Engineer: The target is a DUF2384 domain-containing protein from Rhodanobacteraceae, possibly just one domain of it: MNPIRYFRNVAVELVRLNSAREAAIVEAFTALEEHIPALASLAVQNIGERGRAAHWMSMHQRAFGGRSAYDLLADGDVDTVWDRLTGEDGAPVPRLSRAPSTDGPGG

The starting design is a 64-residue minibinder: NRLRRIAAMVIIMIEEHKRLLRYYNGPGFAELREFLQRILRKLQRYLNMLRRQIAAEEAEEEQQ

The predicted pose of the binder on its target:
Amino acid sequence: MNPIRYFRNVAVELVRLNSAREAAIVEAFTALEEHIPALASLAVQNIGERGRAAHWMSMHQRAFGGRSAYDLLADGDVDTVWDRLTGEDGAPVPRLSRAPSTDGPGG
Amino acid sequence: NRLRRIAAMVIIMIEEHKRLLRYYNGPGFAELREFLQRILRKLQRYLNMLRRQIAAEEAEEEQQ
């Protein structure tokens, strides 16, 4: 068996999974806008644009114990996400960045 | 400028939540009303914080 053939399937599958993830990120933020519009608007305004706010909500973050903001919302914890977005937890407010944000702007 | 845009958005959301609280005042909406009141208090607290930051920026500009 030619082992290079195996990695063609890997590459195709990773592209498919990434596309599905991108669609889910957009869909999740649309639901956030519908159900908790104040939080969605806060994310867009402080981070700078809708696309990046949607990705921020889906990122696993050290400030959330390695979980996403949606994981906290699923547990009923709106406050921690709110405080992170406003800077009320004492850490710098997330903002639009051209490069990946500074590593770990945790408190 | 950026802080003023955020504050304007927060003011709009405060008014929307007040409107929703007037609309959902029946006994079947207790959980929704509690959630809306919680968000309203967060919005008001955040607006106060933004206003302090705006005032600080304006004071610095006047010292130029």
């Amino acid at each position: 068996m030619n082992p290079i053939r195996y990695f063609r399937n890997v590459a195709v599958e990773l592209v498919r999974l990434n596309s599905a993830r991108e669609a889910a990120i957009v869909e999740a933020f649309t639901a956030l806008e519908e159900h908790i519009p104040a939080l969605a608007s806060l994310a867009v305004q402080n981070i700078g644009e809708r696309g990046r706010a949607a990705h921020w909500m889906s990122m696993h973050q050290r400030a959330f114990g390695g979980r996403s903001a949606y994981d906290l919302l699923a547990d009923g914890d709106v406050d921690t996400v709110w405080d992170r977005l406003t800077g009320e937890d004492g850490a710098p407010v997330p903002r639009l960045s051209r490069a990946p944000s500074t590593d770990g702007p945790g408190g | 400028n950026r802080l003023r845009r955020i504050a304007a958005m927060v003011i709009i959301m405060i008014e929307e939540h007040k409107r929703l609280l007037r609309y959902y005042n029946g006994p079947g909406f207790a959980e929704l009303r509690e959630f809306l009141q919680r968000i309203l208090r967060k919005l008001q607290r955040y607006l106060n914080m933004l206003r302090r930051q705006i005032a600080a920026e304006e004071a610095e500009e006047e010292q130029q």

How does it sit?

Analyst: Every structure and outcome here is a model's prediction, not an experimental result. The binder lays two helices against a mostly helical site. On helix 1, Arg2 reaches the target's Asn46 and Arg95, while Met9 and Met13 cover its Ala38, Ser41 and Gln45. On helix 2, Phe35 meets the target's Ile36, and Leu43 its Trp82. The binder's Arg38, Lys42 and Arg45 pair with the acidic Asp79 and Glu88, and its Tyr46 lies against the target's Leu42, Asn46 and Thr86. This design is our first reference, meaning the best so far.

Engineer: In the model, does Leu43Tyr tighten or loosen the complex?

Analyst: It loosens the modelled complex greatly. Leu43 rests against the target's Trp82, whereas the tyrosine candidate has no reliable placement. A larger ring with a polar tip probably doesn't fit that space.

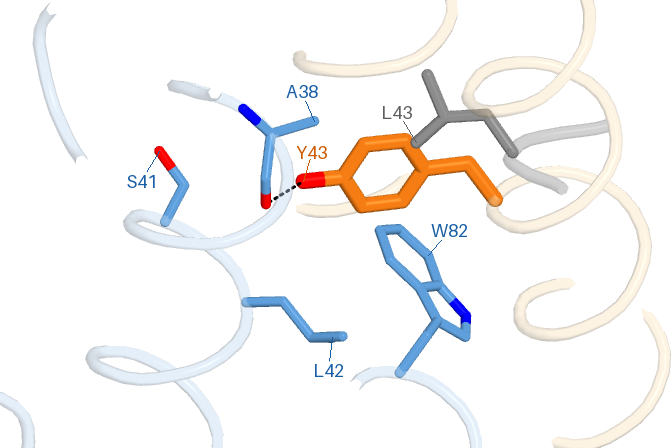
Leu43Tyr near the target's Ala38, Ser41, Leu42 and Trp82, with the old side chain gray, the new one orange and target residues blue. In every panel, a dashed line is a polar contact in that particular model; a bond that most other predictions lack is treated as absent in the text.

Engineer: What does Arg38Pro do to binding?

Analyst: It sharply weakens predicted binding, and the model cannot settle on a pose. Proline gives up the salt bridge to the target's Asp79 and, lacking a backbone NH, may also distort helix 2.

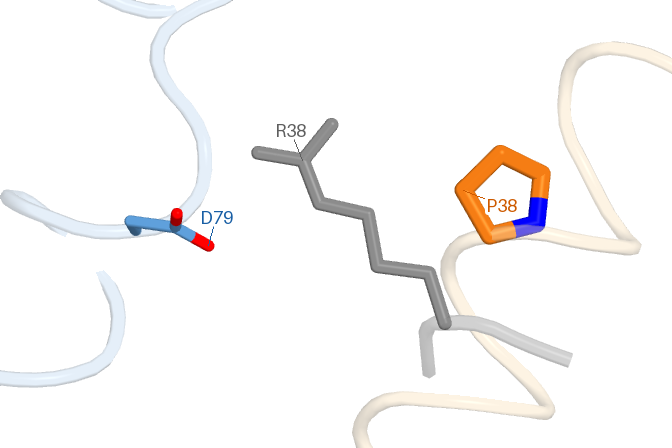
Arg38Pro beside the target's Asp79.

Engineer: Suppose Tyr46Phe were present. Would this be a poorer binder?

Analyst: Yes, a far poorer one in the prediction, with no trustworthy pose. Tyr46 packs against the target's Leu42 and Thr86 and hydrogen-bonds to its Asn46. Phenylalanine keeps the ring and drops only the hydroxyl, which suggests that hydrogen bond matters a great deal.

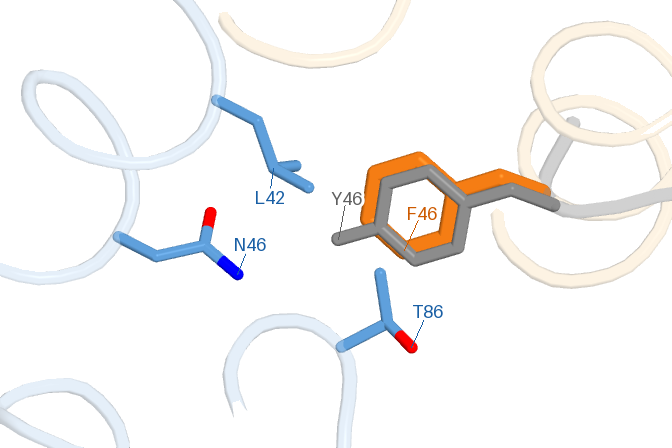
Tyr46Phe with the target's Leu42, Asn46 and Thr86.

Engineer: Would you tag Arg2Leu as better, worse or a tie?

Analyst: Much worse, as computed. Leucine still touches the target's Arg95 and removes the closeness of two positive charges, but it loses the hydrogen bond to the backbone of the target's Asn46. That bond seems to outweigh any repulsion.

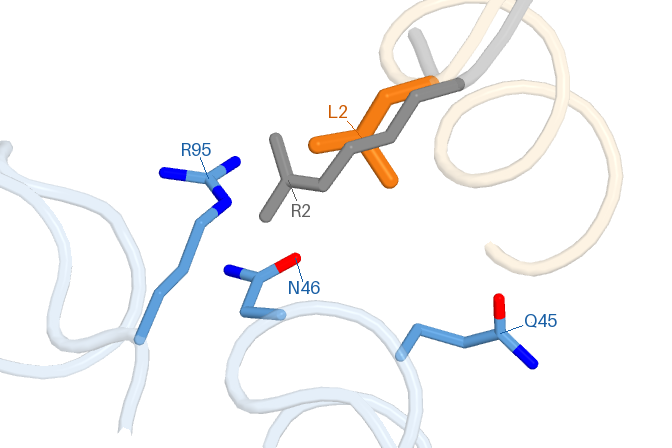
Arg2Leu with the target's Gln45, Asn46 and Arg95.

Engineer: If Lys42Met were introduced, what would happen to binding?

Analyst: It would be expected to weaken severely, and the docking becomes uncertain. Lys42 lies along the target's Asp79 and Trp82 and forms a salt bridge with that aspartate. Methionine has similar length but no charge, so packing alone is probably insufficient.

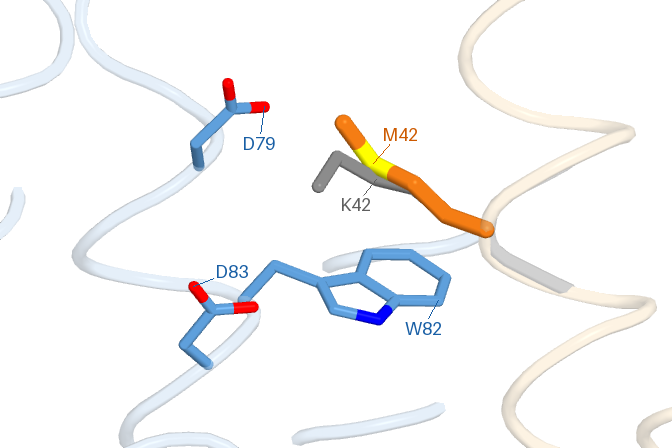
Lys42Met laid onto the earlier design's pose, with the target's Asp79, Trp82 and Asp83.

Engineer: Is the complex tighter or looser with Leu43Ile?

Analyst: Far looser in the model. Both residues contact the target's Trp82, so the contacts don't explain it. Isoleucine branches closer to the backbone, which may alter the fit or suit the helix less well.

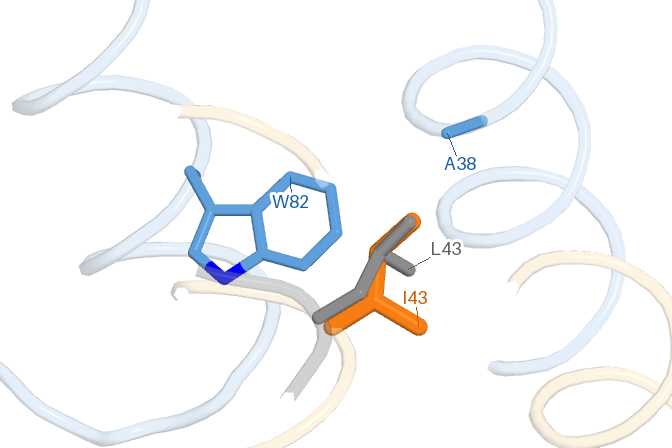
Leu43Ile with the target's Ala38 and Trp82.

Engineer: What effect does Lys42Ile have?

Analyst: Predicted binding falls steeply, and no convincing arrangement emerges. Like methionine, isoleucine cannot replace the salt bridge to the target's Asp79. Both results suggest this acidic patch wants a positive partner.

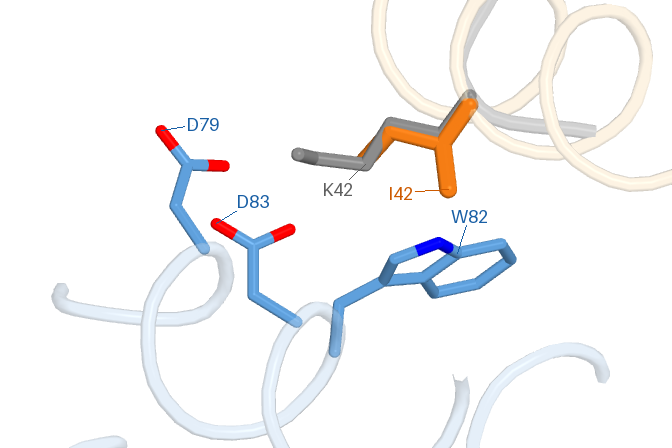
Lys42Ile laid onto the earlier design's pose, near the target's Asp79, Trp82 and Asp83.

Engineer: With Phe35Leu, would the binder be poorer?

Analyst: Yes, much poorer by prediction. Phe35 leans on the target's Ile36, while leucine only grazes its Val78. Elsewhere, the binder's Arg2 and Ile6 gain contact with the target's Gln45, and the binder's Ile39 with Trp82. But Met13 leaves the target's Ser41, and Arg38 loses its salt bridge to Asp79. The ring may help seat the whole interface.

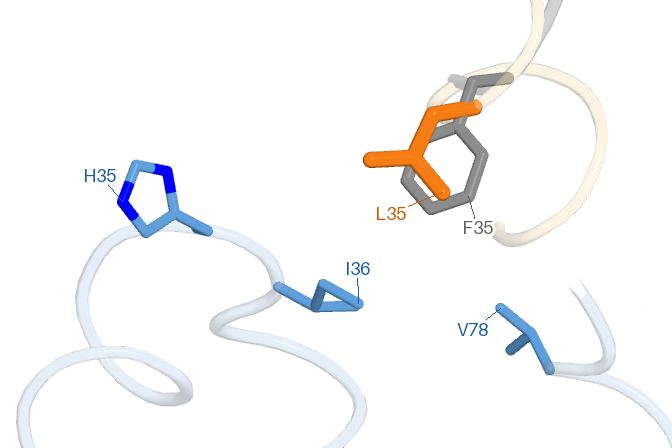
Phe35Leu with the target's His35, Ile36 and Val78.

Engineer: Better, worse or a tie for Met9Glu?

Analyst: Worse in the model, though less drastically. Met9 covers the target's Ser41 and Gln45. Glutamate still packs against Gln45 and adds a hydrogen bond to it, and the binder's Ile39 picks up the target's Trp82, but the Ser41 contact goes. Partly burying a charge may cost more than the new bond returns.

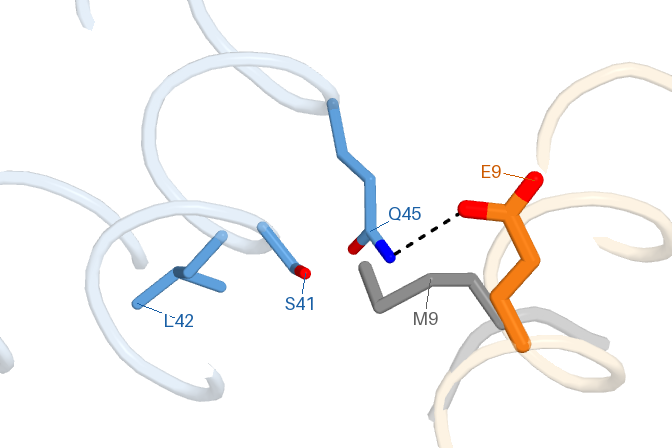
Met9Glu with the target's Ser41, Leu42 and Gln45.

Engineer: Suppose Arg45Lys were introduced. How would binding respond?

Analyst: It would probably weaken, the model says. Arginine forms a salt bridge with the target's Glu88, whereas lysine merely rests against it. The charge is the same, so arginine's reach and broad guanidinium group likely make the difference.

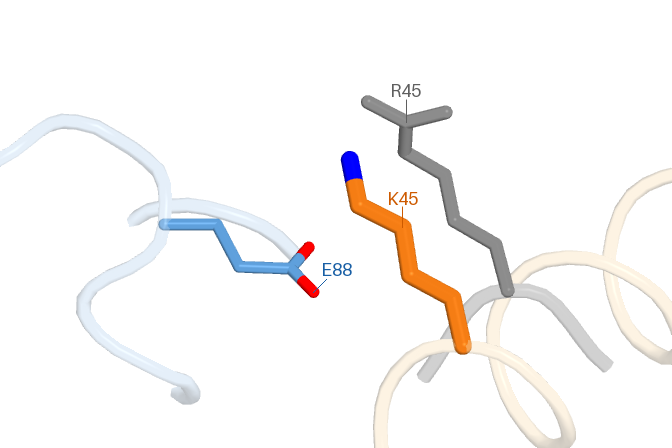
Arg45Lys beside the target's Glu88.

Engineer: Does Tyr46Lys tighten or loosen the complex?

Analyst: It loosens the predicted complex greatly, leaving the binder's position unresolved. Lysine could donate a hydrogen bond to the target's Asn46, but a flexible, charged chain is presumably a poor substitute for a ring against its Leu42 and Thr86.

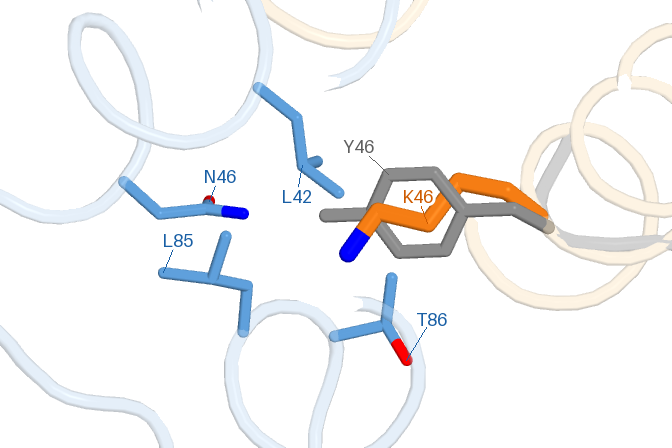
Tyr46Lys laid onto the earlier design's pose, with the target's Leu42, Asn46, Leu85 and Thr86.

Engineer: What does Tyr46Leu do to binding?

Analyst: It weakens computed binding heavily, again without a dependable pose. Leucine is hydrophobic enough for the target's Leu42, but it is shorter than tyrosine and cannot hydrogen-bond to the target's Asn46.

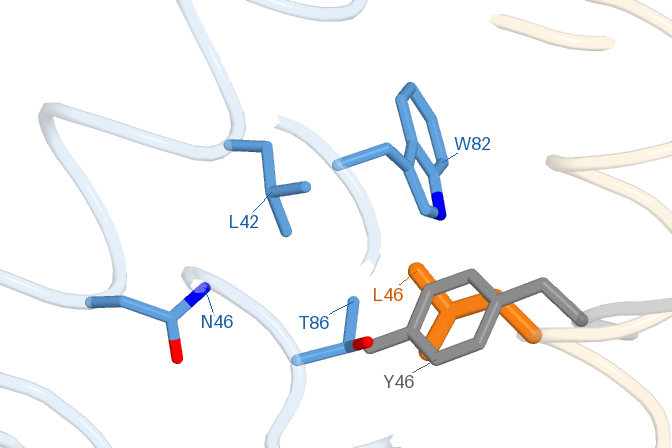
Tyr46Leu among the target's Leu42, Asn46, Trp82 and Thr86.

Engineer: Would His17Trp make this a poorer binder?

Analyst: Yes, far poorer as modelled, with no clear binding mode. His17, on helix 1, only brushes the target's Ala38, so lost contacts explain little. Tryptophan may simply be too bulky for this edge of the interface.

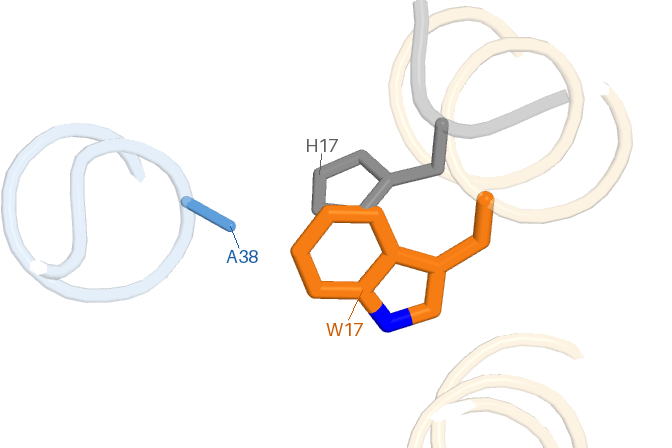
His17Trp near the target's Ala38.

Engineer: How would you tag Arg38His: better, worse or a tie?

Analyst: Better, in the prediction, so this candidate becomes the reference. The salt bridge to the target's Asp79 gives way to a hydrogen bond with the same residue. That exchange doesn't itself explain the gain, though a shorter, less flexible side chain may be cheaper to hold in place.

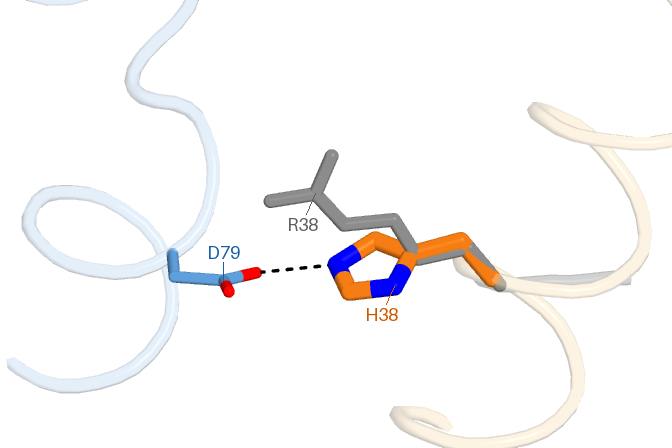
Arg38His beside the target's Asp79.

Engineer: If Tyr46Arg were added to that reference, what would happen?

Analyst: Predicted binding would drop sharply. Arginine keeps contact with the target's Leu42, but hydrogen-bonds to its Gln45 instead of Asn46, and the pose shifts. The binder's Tyr24 now meets the target's Gly104 and Pro105, and Phe35 its Pro100. The binder's Arg2 is no longer close to the charge of Arg95, and Arg45 loses its salt bridge to Glu88. Those new contacts with the target's tail apparently don't compensate.

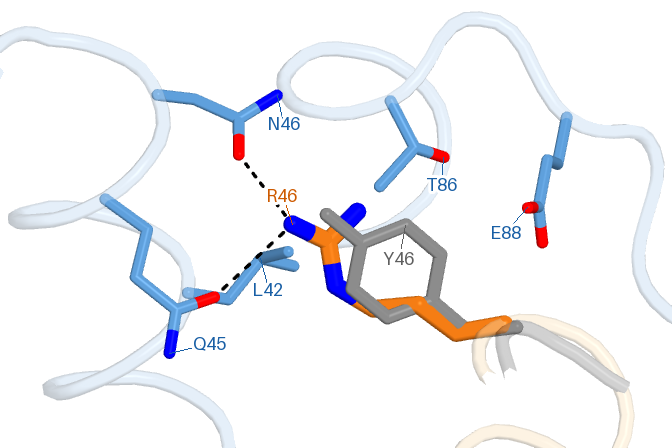
Tyr46Arg with the old binder laid onto the new pose, showing the target's Leu42, Gln45, Asn46, Thr86 and Glu88.

Engineer: Does the complex tighten or loosen with Ile39Tyr?

Analyst: It loosens a great deal in the model, which finds no secure placement. In the reference, Ile39 sits against the target's Trp82. As at binder position 43, tyrosine probably crowds a space suited to an aliphatic side chain.

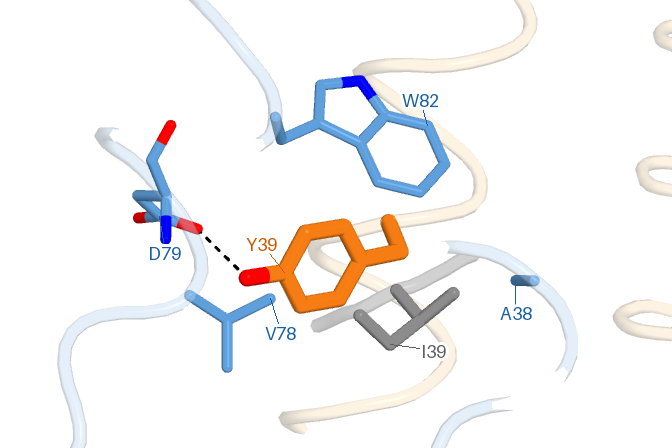
Ile39Tyr with the target's Ala38, Val78, Asp79 and Trp82.

Engineer: What does Glu34Ala do to binding?

Analyst: Nothing notable; predicted binding holds about steady. Neither residue makes lasting contact with the target from this spot on helix 2, which fits the result. The reference keeps Glu34.

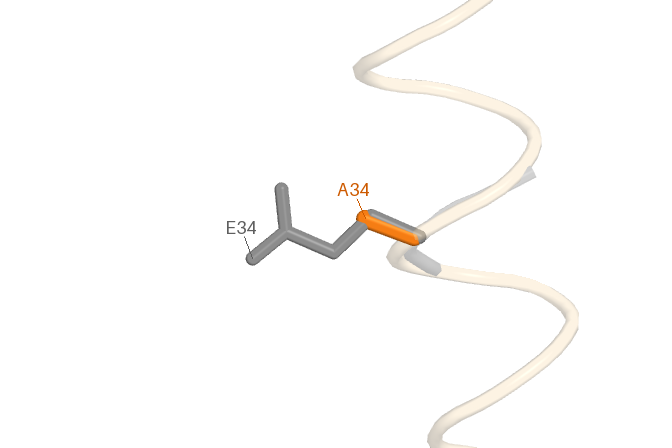
Glu34Ala, with no target residue close enough to be drawn.

Engineer: Suppose Lys42Arg were present. Would the binder be poorer?

Analyst: No, it is predicted to be better, and it becomes the reference, with His38 retained. In the previous reference, Lys42 pairs with the target's Asp79 and Asp83 and packs against Trp82. Arginine keeps those salt bridges and the Trp82 contact, and also reaches the target's Glu88, while the binder's Met9 gains contact with the target's Leu42. The guanidinium group likely spans this acidic cluster better than lysine's amine.

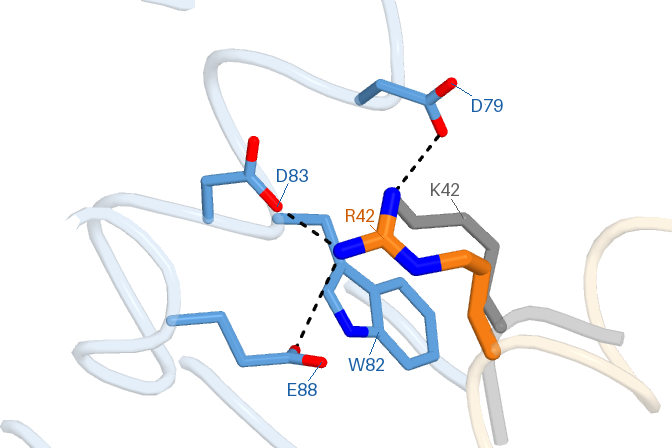
Lys42Arg with the target's Asp79, Trp82, Asp83 and Glu88.

Engineer: And Tyr46Met: better, worse or a tie?

Analyst: Far worse by prediction, with the pose left in doubt. Methionine could offer flexible packing against the target's Leu42 and Thr86, but has no hydroxyl for its Asn46. Every replacement tried here suggests that ring and hydroxyl are needed together.

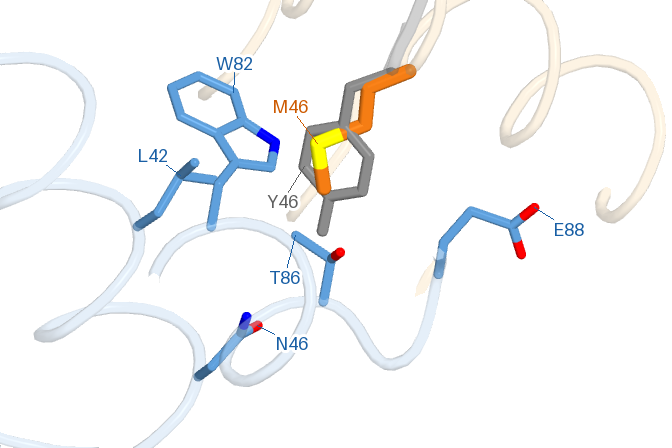
Tyr46Met with the target's Leu42, Asn46, Trp82, Thr86 and Glu88.

Engineer: Which design is best overall?

Analyst: The one carrying the mutations Arg38His/Lys42Arg. It is predicted to bind far better than the starting design, with a confidently modelled interface. Its sequence is: NRLRRIAAMVIIMIEEHKRLLRYYNGPGFAELREFLQHILRRLQRYLNMLRRQIAAEEAEEEQQ

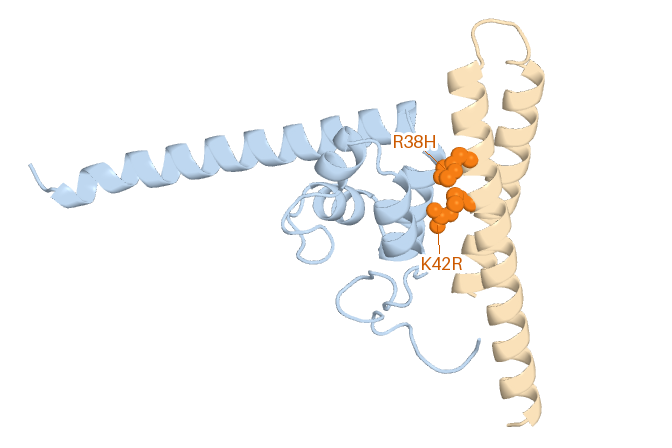
The whole final complex, with the target pale blue, the binder pale orange and the side chains that differ from the start as orange spheres.

Engineer: So what does this target want from a binder?

Analyst: The predictions favor tyrosine at binder position 46, packing against the target's Leu42 and Thr86 and hydrogen-bonding to its Asn46. Facing the target's acidic Asp79, Asp83 and Glu88, they favor arginine over lysine at binder positions 42 and 45, with histidine at 38 bonding to Asp79. The target's Trp82 suits the binder's Ile39 and Leu43, and its Ile36 suits the ring of Phe35. On helix 1, the model prefers Arg2 for its hydrogen bonding to the target's Asn46, and methionine over glutamate at position 9.

The predictions argue against large aromatics at binder positions 17, 39 and 43, proline at 38 and hydrophobic replacements at 42. Even conservative swaps such as Leu43Ile and Tyr46Phe are computed to be costly, so at this site exact shape and hydrogen bonding appear to matter as much as a residue's general class.